Side-chain changes in a nanobody against a Paracoccus DUF2513 domain-containing protein

Target, the DUF2513 domain-containing protein from Paracoccus: MKNDLDLIRAILLEVEARNTATAEVVEISGWPERLVARHVERLCQDGLLDYTNGYWAGDEGDDVKEYLVKDLSTRGHQFLGALRSGDVLQRLKSALKPSELAALSFGKLAQIAGELAEKIIRQKLGL

Starting nanobody, numbered sequentially along the chain: QVQLQESGGGLVQAGGSLRLSCAASGSISSNNPMGWYRQAPGKQREFVAISVGEYLRYAGSVKGRFTISRDNAKNTVYLQMNSLEPEDTAVYYCNVQINGERYWGQGTQVTVSA

Backbone model:
Amino acid sequence: MKNDLDLIRAILLEVEARNTATAEVVEISGWPERLVARHVERLCQDGLLDYTNGYWAGDEGDDVKEYLVKDLSTRGHQFLGALRSGDVLQRLKSALKPSELAALSFGKLAQIAGELAEKIIRQKLGL
Amino acid sequence: QVQLQESGGGLVQAGGSLRLSCAASGSISSNNPMGWYRQAPGKQREFVAISVGEYLRYAGSVKGRFTISRDNAKNTVYLQMNSLEPEDTAVYYCNVQINGERYWGQGTQVTVSA
């Protein structure tokens, strides 16, 4: 079963890897287009992605709101930085069931991930 | 209030081309999404193409055959349809999005005969 954290990380990595300043939709190979669009929307609304206006796209009755994503926001970079740590990612995956993860806003998840990353760093420094 | 006027529909043989136009009246900026949908009998209205600023997107079934373009000075969006097939037969609707709301034209009939 694919985890929402895996998709979130994939989106943040894809946006980070862009070599252009132009705003574009986000597509992630191996994931359903609608699921990617919903995760991008949540990341945009919670201030983790910089974007232009969202717009409706897709067949009537089956459409999604798409966003043209420019870049990671400052908070988005911090979130990706935390998720790059295999230790942080593993701890989040082990501690949170998929249902619990789905109940968190992405902004809250980013906050928790950042706090966990800081705790690990402080531990390494003996603080 | 926004009003949309489509034109350019008609009857064409398979393999032929048509160019649809949609003129918008009212307060529209170049950043308001404008696009095309189509509806065949007995089906839901399906997405064809959209223009958002410089970004263009097409439905997979028309990519490579249809081209959307826009004249912002005239508040007009165009759909150049090449290599038309009988399954492209539909009423084509122009669409504009303003503050998250979609506005529709009355539609123009495109019929592609074998």
């Amino acid at each position: 079963m694919k985890n929402d954290l895996d998709l979130i990380r994939a989106i943040l990595l894809e946006v980070e890897a862009r070599n252009t300043a132009t705003a574009e939709v986000v597509e992630i190979s191996g994931w359903p287009e609608r699921l990617v669009a919903r995760h991008v929307e949540r990341l945009c609304q919670d201030g983790l992605l910089d974007y232009t206006n969202g717009y409706w796209a897709g067949d009537e009755g089956d459409d999604v709101k798409e966003y043209l994503v420019k870049d990671l926001s400052t908070r988005g970079h911090q979130f990706l930085g935390a998720l790059r740590s295999g230790d942080v990612l593993q701890r989040l995956k082990s501690a949170l069931k998929p249902s619990e993860l789905a109940a968190l806003s992405f902004g809250k998840l980013a906050q928790i991930a950042g706090e966990l990353a800081e705790k690990i760093i402080r531990q390494k420094l003996g603080l | 209030q926004v009003q949309l006027q489509e034109s350019g529909g008609g009857l064409v043989q398979a393999g032929g081309s048509l160019r649809l136009s949609c003129a918008a009246s009212g307060s529209i900026s170049s950043n308001n999404p404008m696009g095309w949908y189509r509806q065949a009998p007995g089906k839901q209205r399906e997405f064809v193409a959209i223009s958002v600023g410089e970004y263009l997107r097409y439905a997979g079934s028309v990519k490579g055959r249809f081209t959307i373009s826009r004249d912002n000075a005239k508040n007009t969006v165009y759909l150049q349809m090449n290599s038309l097939e009988p399954e492209d037969t539909a009423v084509y609707y122009c669409n504009v999005q303003i503050n998250g709301e979609r506005y529709w034209g009355q539609g123009t009939q495109v019929t592609v005969s074998a």

All structures and binding outcomes here were predicted by computation, and none was measured.

Trial 1. Q97Y was likely a large setback for predicted binding. In the starting design, Q97 of CDR3 lay against target Y55 and W56 and hydrogen-bonded to the W56 backbone. The variant could not be placed reliably on the target, perhaps because a rigid phenol could not reproduce the amide's fit beside that backbone. The starting design remained the incumbent.

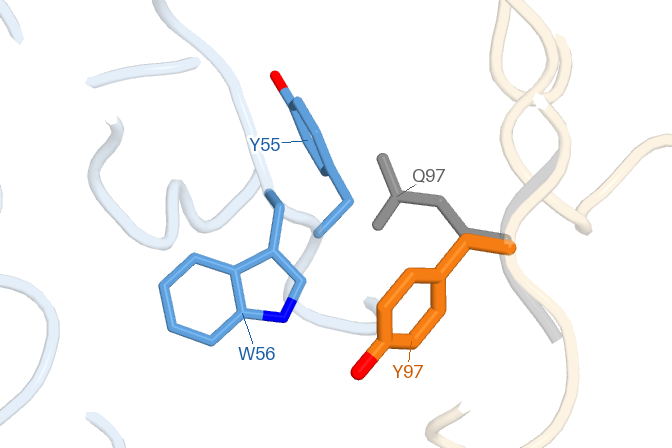
Q97Y overlaid on the earlier pose near target Y55 and W56, with the old side chain gray, the new one orange and target residues blue. Each close-up shows one of several predicted models, with close polar atoms joined by dashes; some don't hold up in repeat predictions, and the text doesn't count them.

Trial 2. Introduced into the binder, R102W gave a predicted affinity that was severely compromised. The CDR3 arginine had rested on target W56 and formed a salt bridge with target D63. Tryptophans can stack, but no dependable binding mode emerged, and the indole may have been too bulky here. The change was dropped.

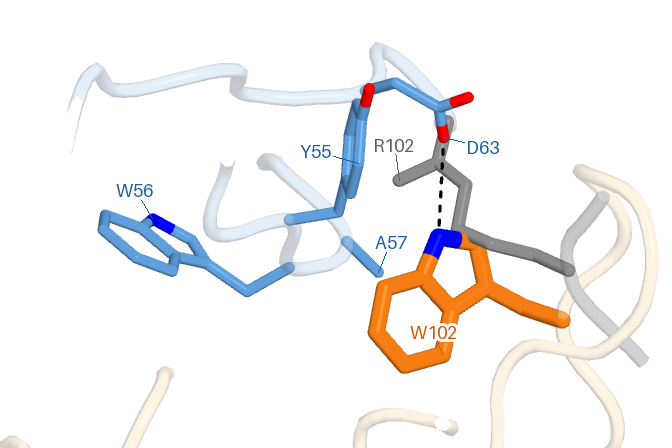
R102W beside target Y55, W56, A57 and D63.

Trial 3. It seemed that R57Y/Q97M, when placed in the incumbent, was highly unfavorable to modelled binding. The pair removed both the CDR2 charge that paired with target E66 and the CDR3 amide that bonded to the backbone of target W56. The resulting complex was uncertain, and neither loss could be singled out. The incumbent stood.

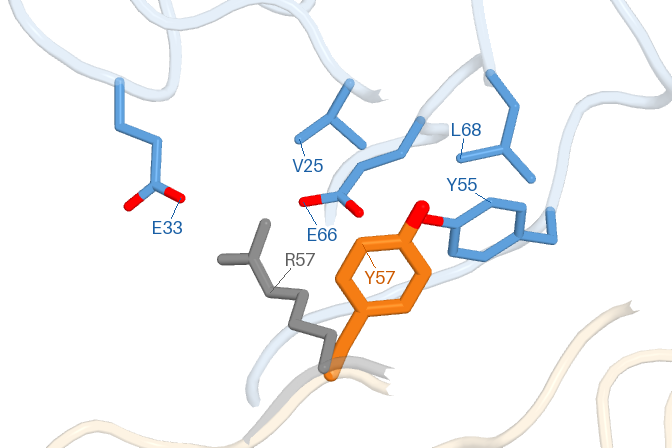
R57Y superposed on the earlier pose, near target E33, Y55 and E66.

Trial 4. Against the incumbent, V52W/Q97I likely lost heavily on computed binding. V52 in CDR2 had nestled against target Y55 and L68, where tryptophan would need much more room, and isoleucine at 97 had no side-chain group to bond with the target W56 backbone. Either could explain the lack of a credible pose. Both were discarded.

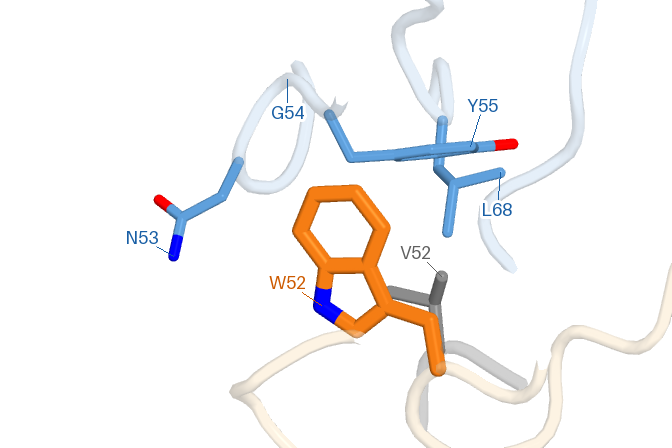
V52W laid onto the earlier pose, among target N53, G54, Y55 and L68.

Trial 5. Predicted engagement of the target by the R57L variant waned. Binder R57 had leaned on target E66 and paired with its carboxylate. Leucine offered only hydrocarbon to that acidic patch, and the variant found no settled orientation. This single change suggested that the positive charge was useful, and arginine stayed.

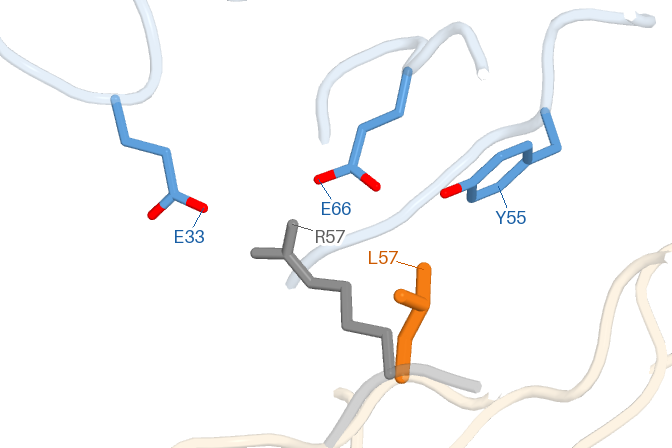
R57L overlaid on the earlier pose, with target E33, Y55 and E66.

Trial 6. V52I/Y55M was likely a setback for modelled affinity. In CDR2, binder V52 had touched target Y55 and L68, while binder Y55 had covered target V25 and L68. Both replacements were hydrophobic, yet the complex was poorly defined, hinting that shape mattered at one or both sites. Neither change was kept.

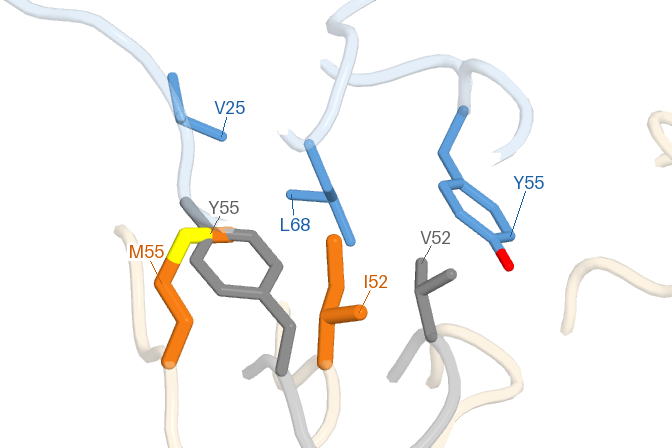
Binder changes V52I/Y55M near target V25, Y55 and L68.

Trial 7. Once in the binder, G100S/R102T gave a reduced predicted affinity. In CDR3, the G100 backbone had hydrogen-bonded to target W56, and R102 had reached target W56 and D63. Serine may have restricted the loop, or threonine may have been too short to meet the indole, but there was no trustworthy pose to inspect. The starting design was retained.

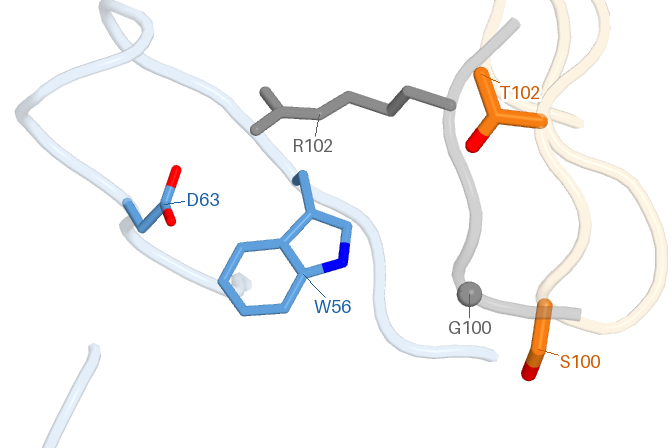
G100S/R102T with target W56 and D63.

Trial 8. Placed in the incumbent, R57K/G100D seemed favorable to predicted binding. Lysine at 57 preserved both the packing and the salt bridge with target E66. At 100, glycine's backbone hydrogen bond to target W56 gave way to a salt bridge between aspartate and target K65, and framework F47 gained contact with target A57. Adding a charge pair while keeping the old one was a plausible explanation, although neither change was tested alone. R57K/G100D became the incumbent.

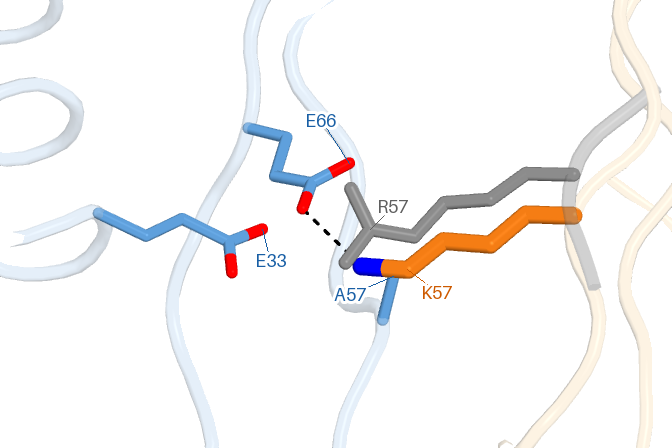
R57K beside target E33, A57 and E66.

Trial 9. Against the new incumbent, P33I likely lost on predicted binding. Isoleucine met target Y55 from CDR1 as proline had, and binder I50 gained packing on that ring. However, binder Y37 lost its hydrogen bond to the target G58 backbone, binder R45 its salt bridge to target E60, and binder K57 its packing against target E66. The compact proline may have helped seat the wider interface, and it was kept.

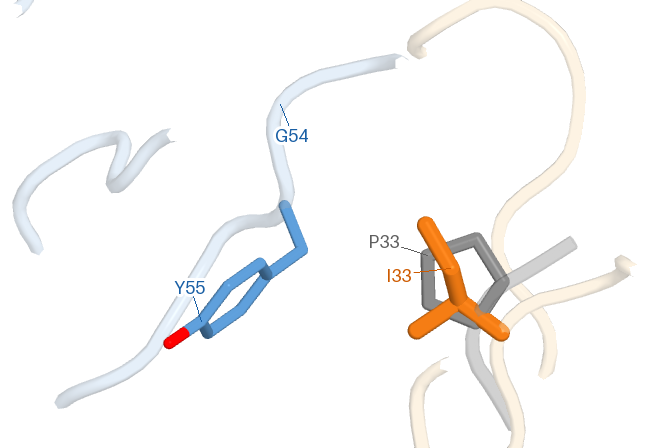
P33I next to target G54 and Y55.

Trial 10. Modelled engagement by the P33I/D100Y variant waned sharply. Besides replacing the proline next to target Y55, the pair removed the carboxylate that bridged to target K65, and no reliable complex formed. Because it fared worse than P33I alone, tyrosine at 100 appeared to carry its own cost, possibly through the lost charge pair. The incumbent was unchanged.

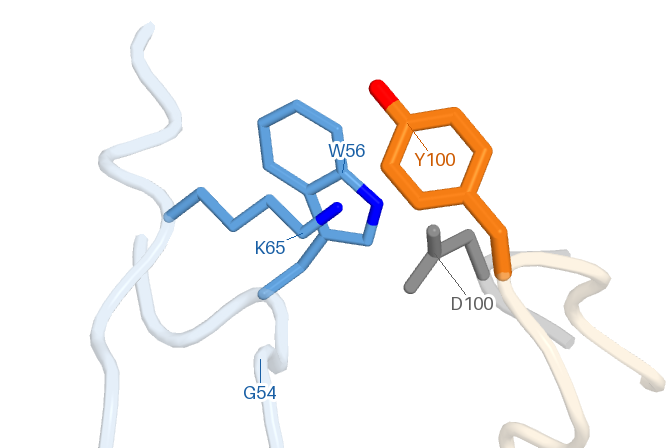
D100Y superposed on the earlier pose, near target G54, W56 and K65.

Trial 11. Q97W was likely a major setback for computed binding. In the incumbent, Q97 lay against target W56 and hydrogen-bonded to its backbone. An indole can donate a hydrogen bond, but from a much larger frame that probably did not fit. The variant's placement was unresolved, and it was set aside.

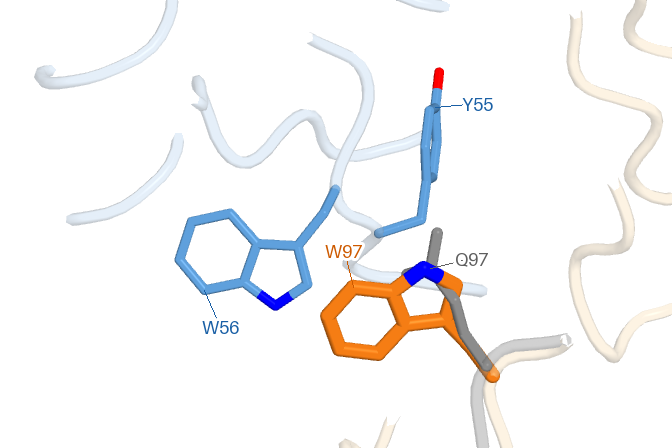
Q97W laid onto the earlier pose, beside target Y55 and W56.

Trial 12. Introduced into the binder, Q97L gave a greatly weakened predicted affinity. Leucine is close to glutamine in size, but its side chain cannot bond to the backbone of target W56, and it too yielded no convincing pose. This pointed to a need for the amide itself, beyond any limit on bulk. Glutamine stayed.

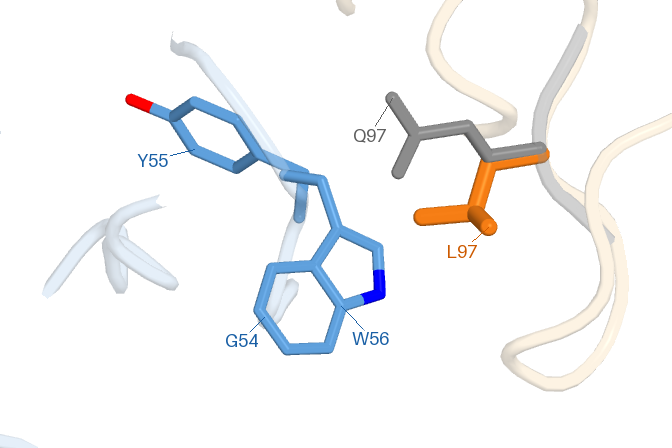
Q97L overlaid on the earlier pose, with target G54, Y55 and W56.

Trial 13. It seemed that I50M, placed in the incumbent, was unfavorable to computed binding. The CDR2 isoleucine had only grazed target Y55 and W56. Methionine pressed against target Y55 and A57, and binder K57 also reached target A57, but binder V52 came away from target L68. The longer side chain may have gained local contact at its neighbor's expense, and it was not adopted.

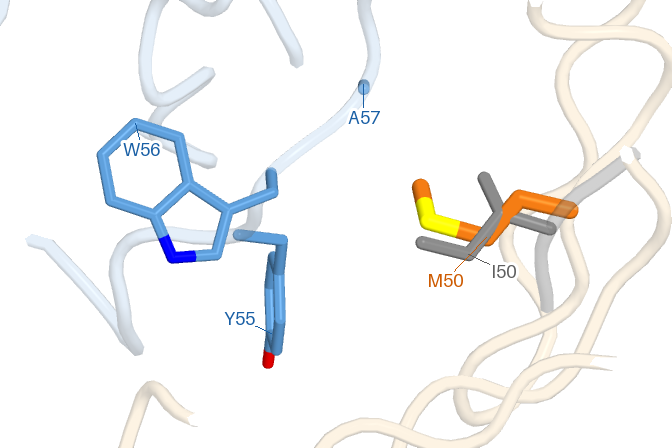
I50M near target Y55, W56 and A57.

Trial 14. Compared with the incumbent, P33W likely lost on modelled binding. Proline had contacted target Y55, whereas tryptophan spread across target G54, Y55 and L68, and the nanobody shifted. Binder V52 and Y55 both parted from target Y55, and binder K57 lost its packing against target E66. The large ring apparently displaced CDR2, and the incumbent stood.

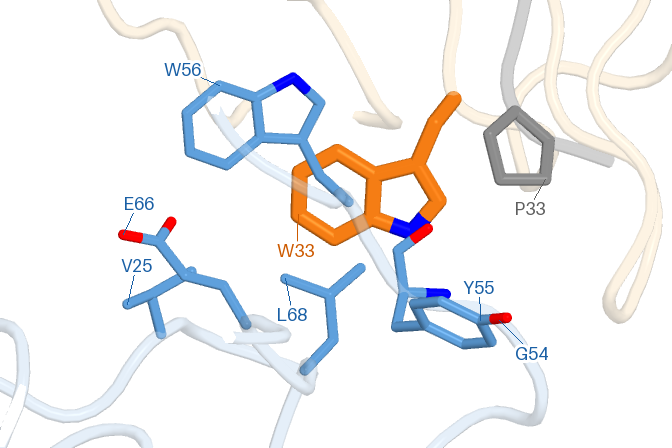
P33W among target G54, Y55, E66 and L68.

Trial 15. Engagement of the target by the Y55I variant waned in the prediction. The binder's tyrosine had spanned target V25, Y55 and L68, of which isoleucine reached only L68. Binder I50 gained contact with target Y55, but binder V52 lost target L68. A smaller branched side chain seemed unable to cover this broad hydrophobic patch, and tyrosine was retained.

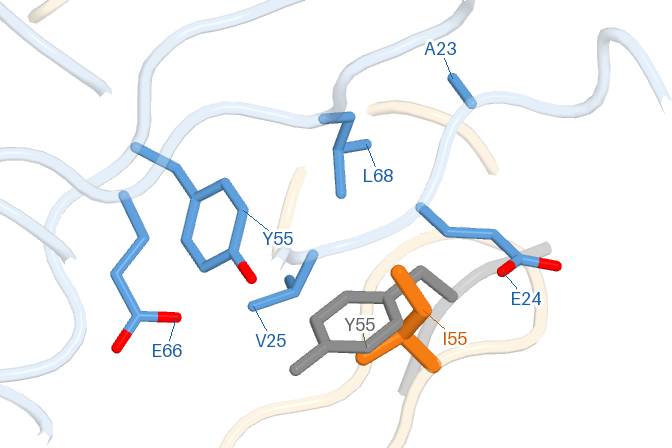
Binder change Y55I beside target V25, Y55 and L68.

Trial 16. Y55D/K57R was likely a severe setback for predicted affinity. Aspartate put a charge where the binder's ring had met target V25, Y55 and L68, while arginine returned opposite target E66. No clear binding mode remained. Aspartate was the stronger suspect, since arginine had bridged to E66 in the starting design, but the two were not separated. Both were dropped.

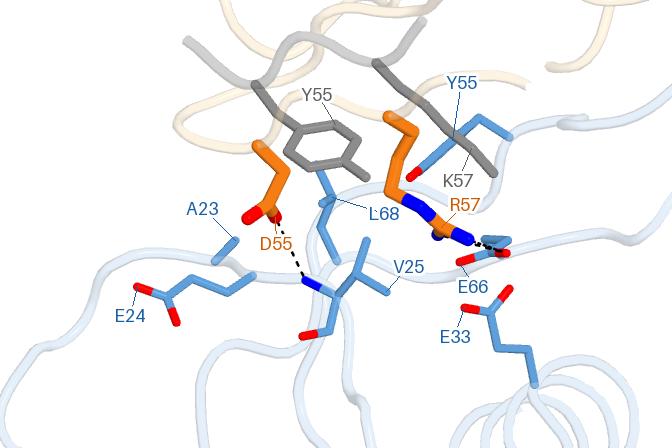
Binder changes Y55D/K57R near target V25, E33, Y55, E66 and L68.

Trial 17. Built into the binder, V52T/Y55Q gave a compromised computed affinity. Threonine kept valine's contact with target Y55 but lost target N53 and L68. Glutamine left the hydrophobic patch to bond with the target A23 backbone and lie against target E24. Binder I50 and K57 picked up target Y55 and A57, respectively. These gains apparently did not repay the lost packing, and the pair was discarded.

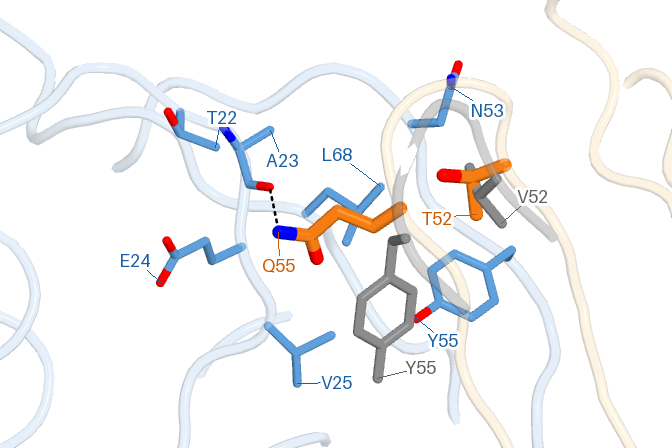
Binder changes V52T/Y55Q among target A23, E24, V25, N53, Y55 and L68.

Trial 18. R102Q, when placed in the incumbent, seemed favorable to predicted binding. Glutamine stayed against target W56 but gave up the salt bridge to target D63. Binder Y37 moved its hydrogen bond from the backbone of target G58 to that of W56, binder R45 traded its salt bridge with target E60 for a backbone hydrogen bond, and binder I50 met target A57. The D63 pairing was thus dispensable here, although the contacts did not clearly explain the gain. R102Q was carried forward.

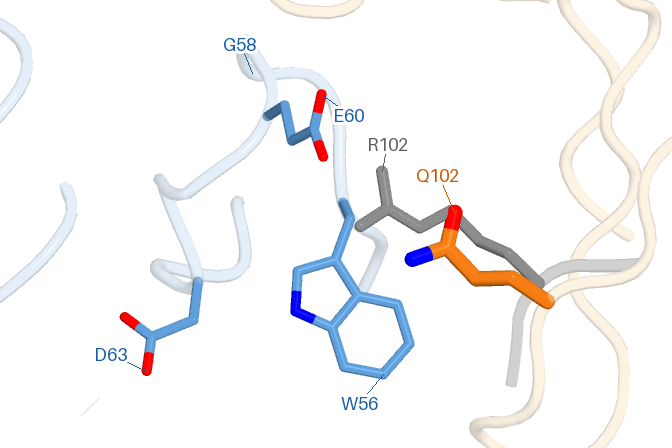
R102Q with target W56, G58, E60 and D63.

The best design, R57K/G100D/R102Q, was predicted to bind far better than the start, with moderate confidence in its modelled interface.

Final sequence: QVQLQESGGGLVQAGGSLRLSCAASGSISSNNPMGWYRQAPGKQREFVAISVGEYLKYAGSVKGRFTISRDNAKNTVYLQMNSLEPEDTAVYYCNVQINDEQYWGQGTQVTVSA

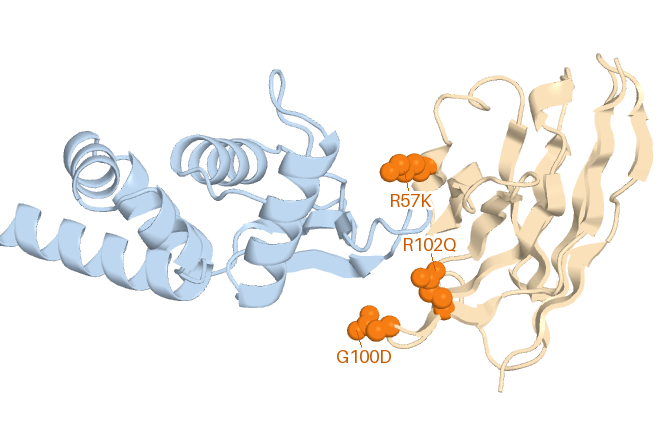
The whole final complex, with the target pale blue, the binder pale orange and the R57K/G100D/R102Q side chains as orange spheres.

The predictions favored a binder fitted closely along target Y55 to E60. Binder Q97 appeared especially demanding: its amide bonded to the target W56 backbone, and every variant lacking it fared far worse. Framework Y37, R45 and F47 made further hydrogen bonds along this stretch, though they were never varied. Around target V25, Y55, A57 and L68, the preferred binder residues were a compact proline at 33, branched hydrophobics at 50 and 52, and an aromatic tyrosine at 55.

Beside that core, the models favored a positive side chain at binder 57, where lysine ended up bridging target E33 and E66, together with an aspartate at 100 facing target K65. At 102, a neutral glutamine against target W56 did best. The predictions argued against tryptophan at 33 or 102, aromatic or aliphatic replacements for Q97, removal of the charge at 57 or 100, and smaller or more polar residues at binder 55. Extra local packing, as with I50M and P33W, was not favored when established contacts were lost with it.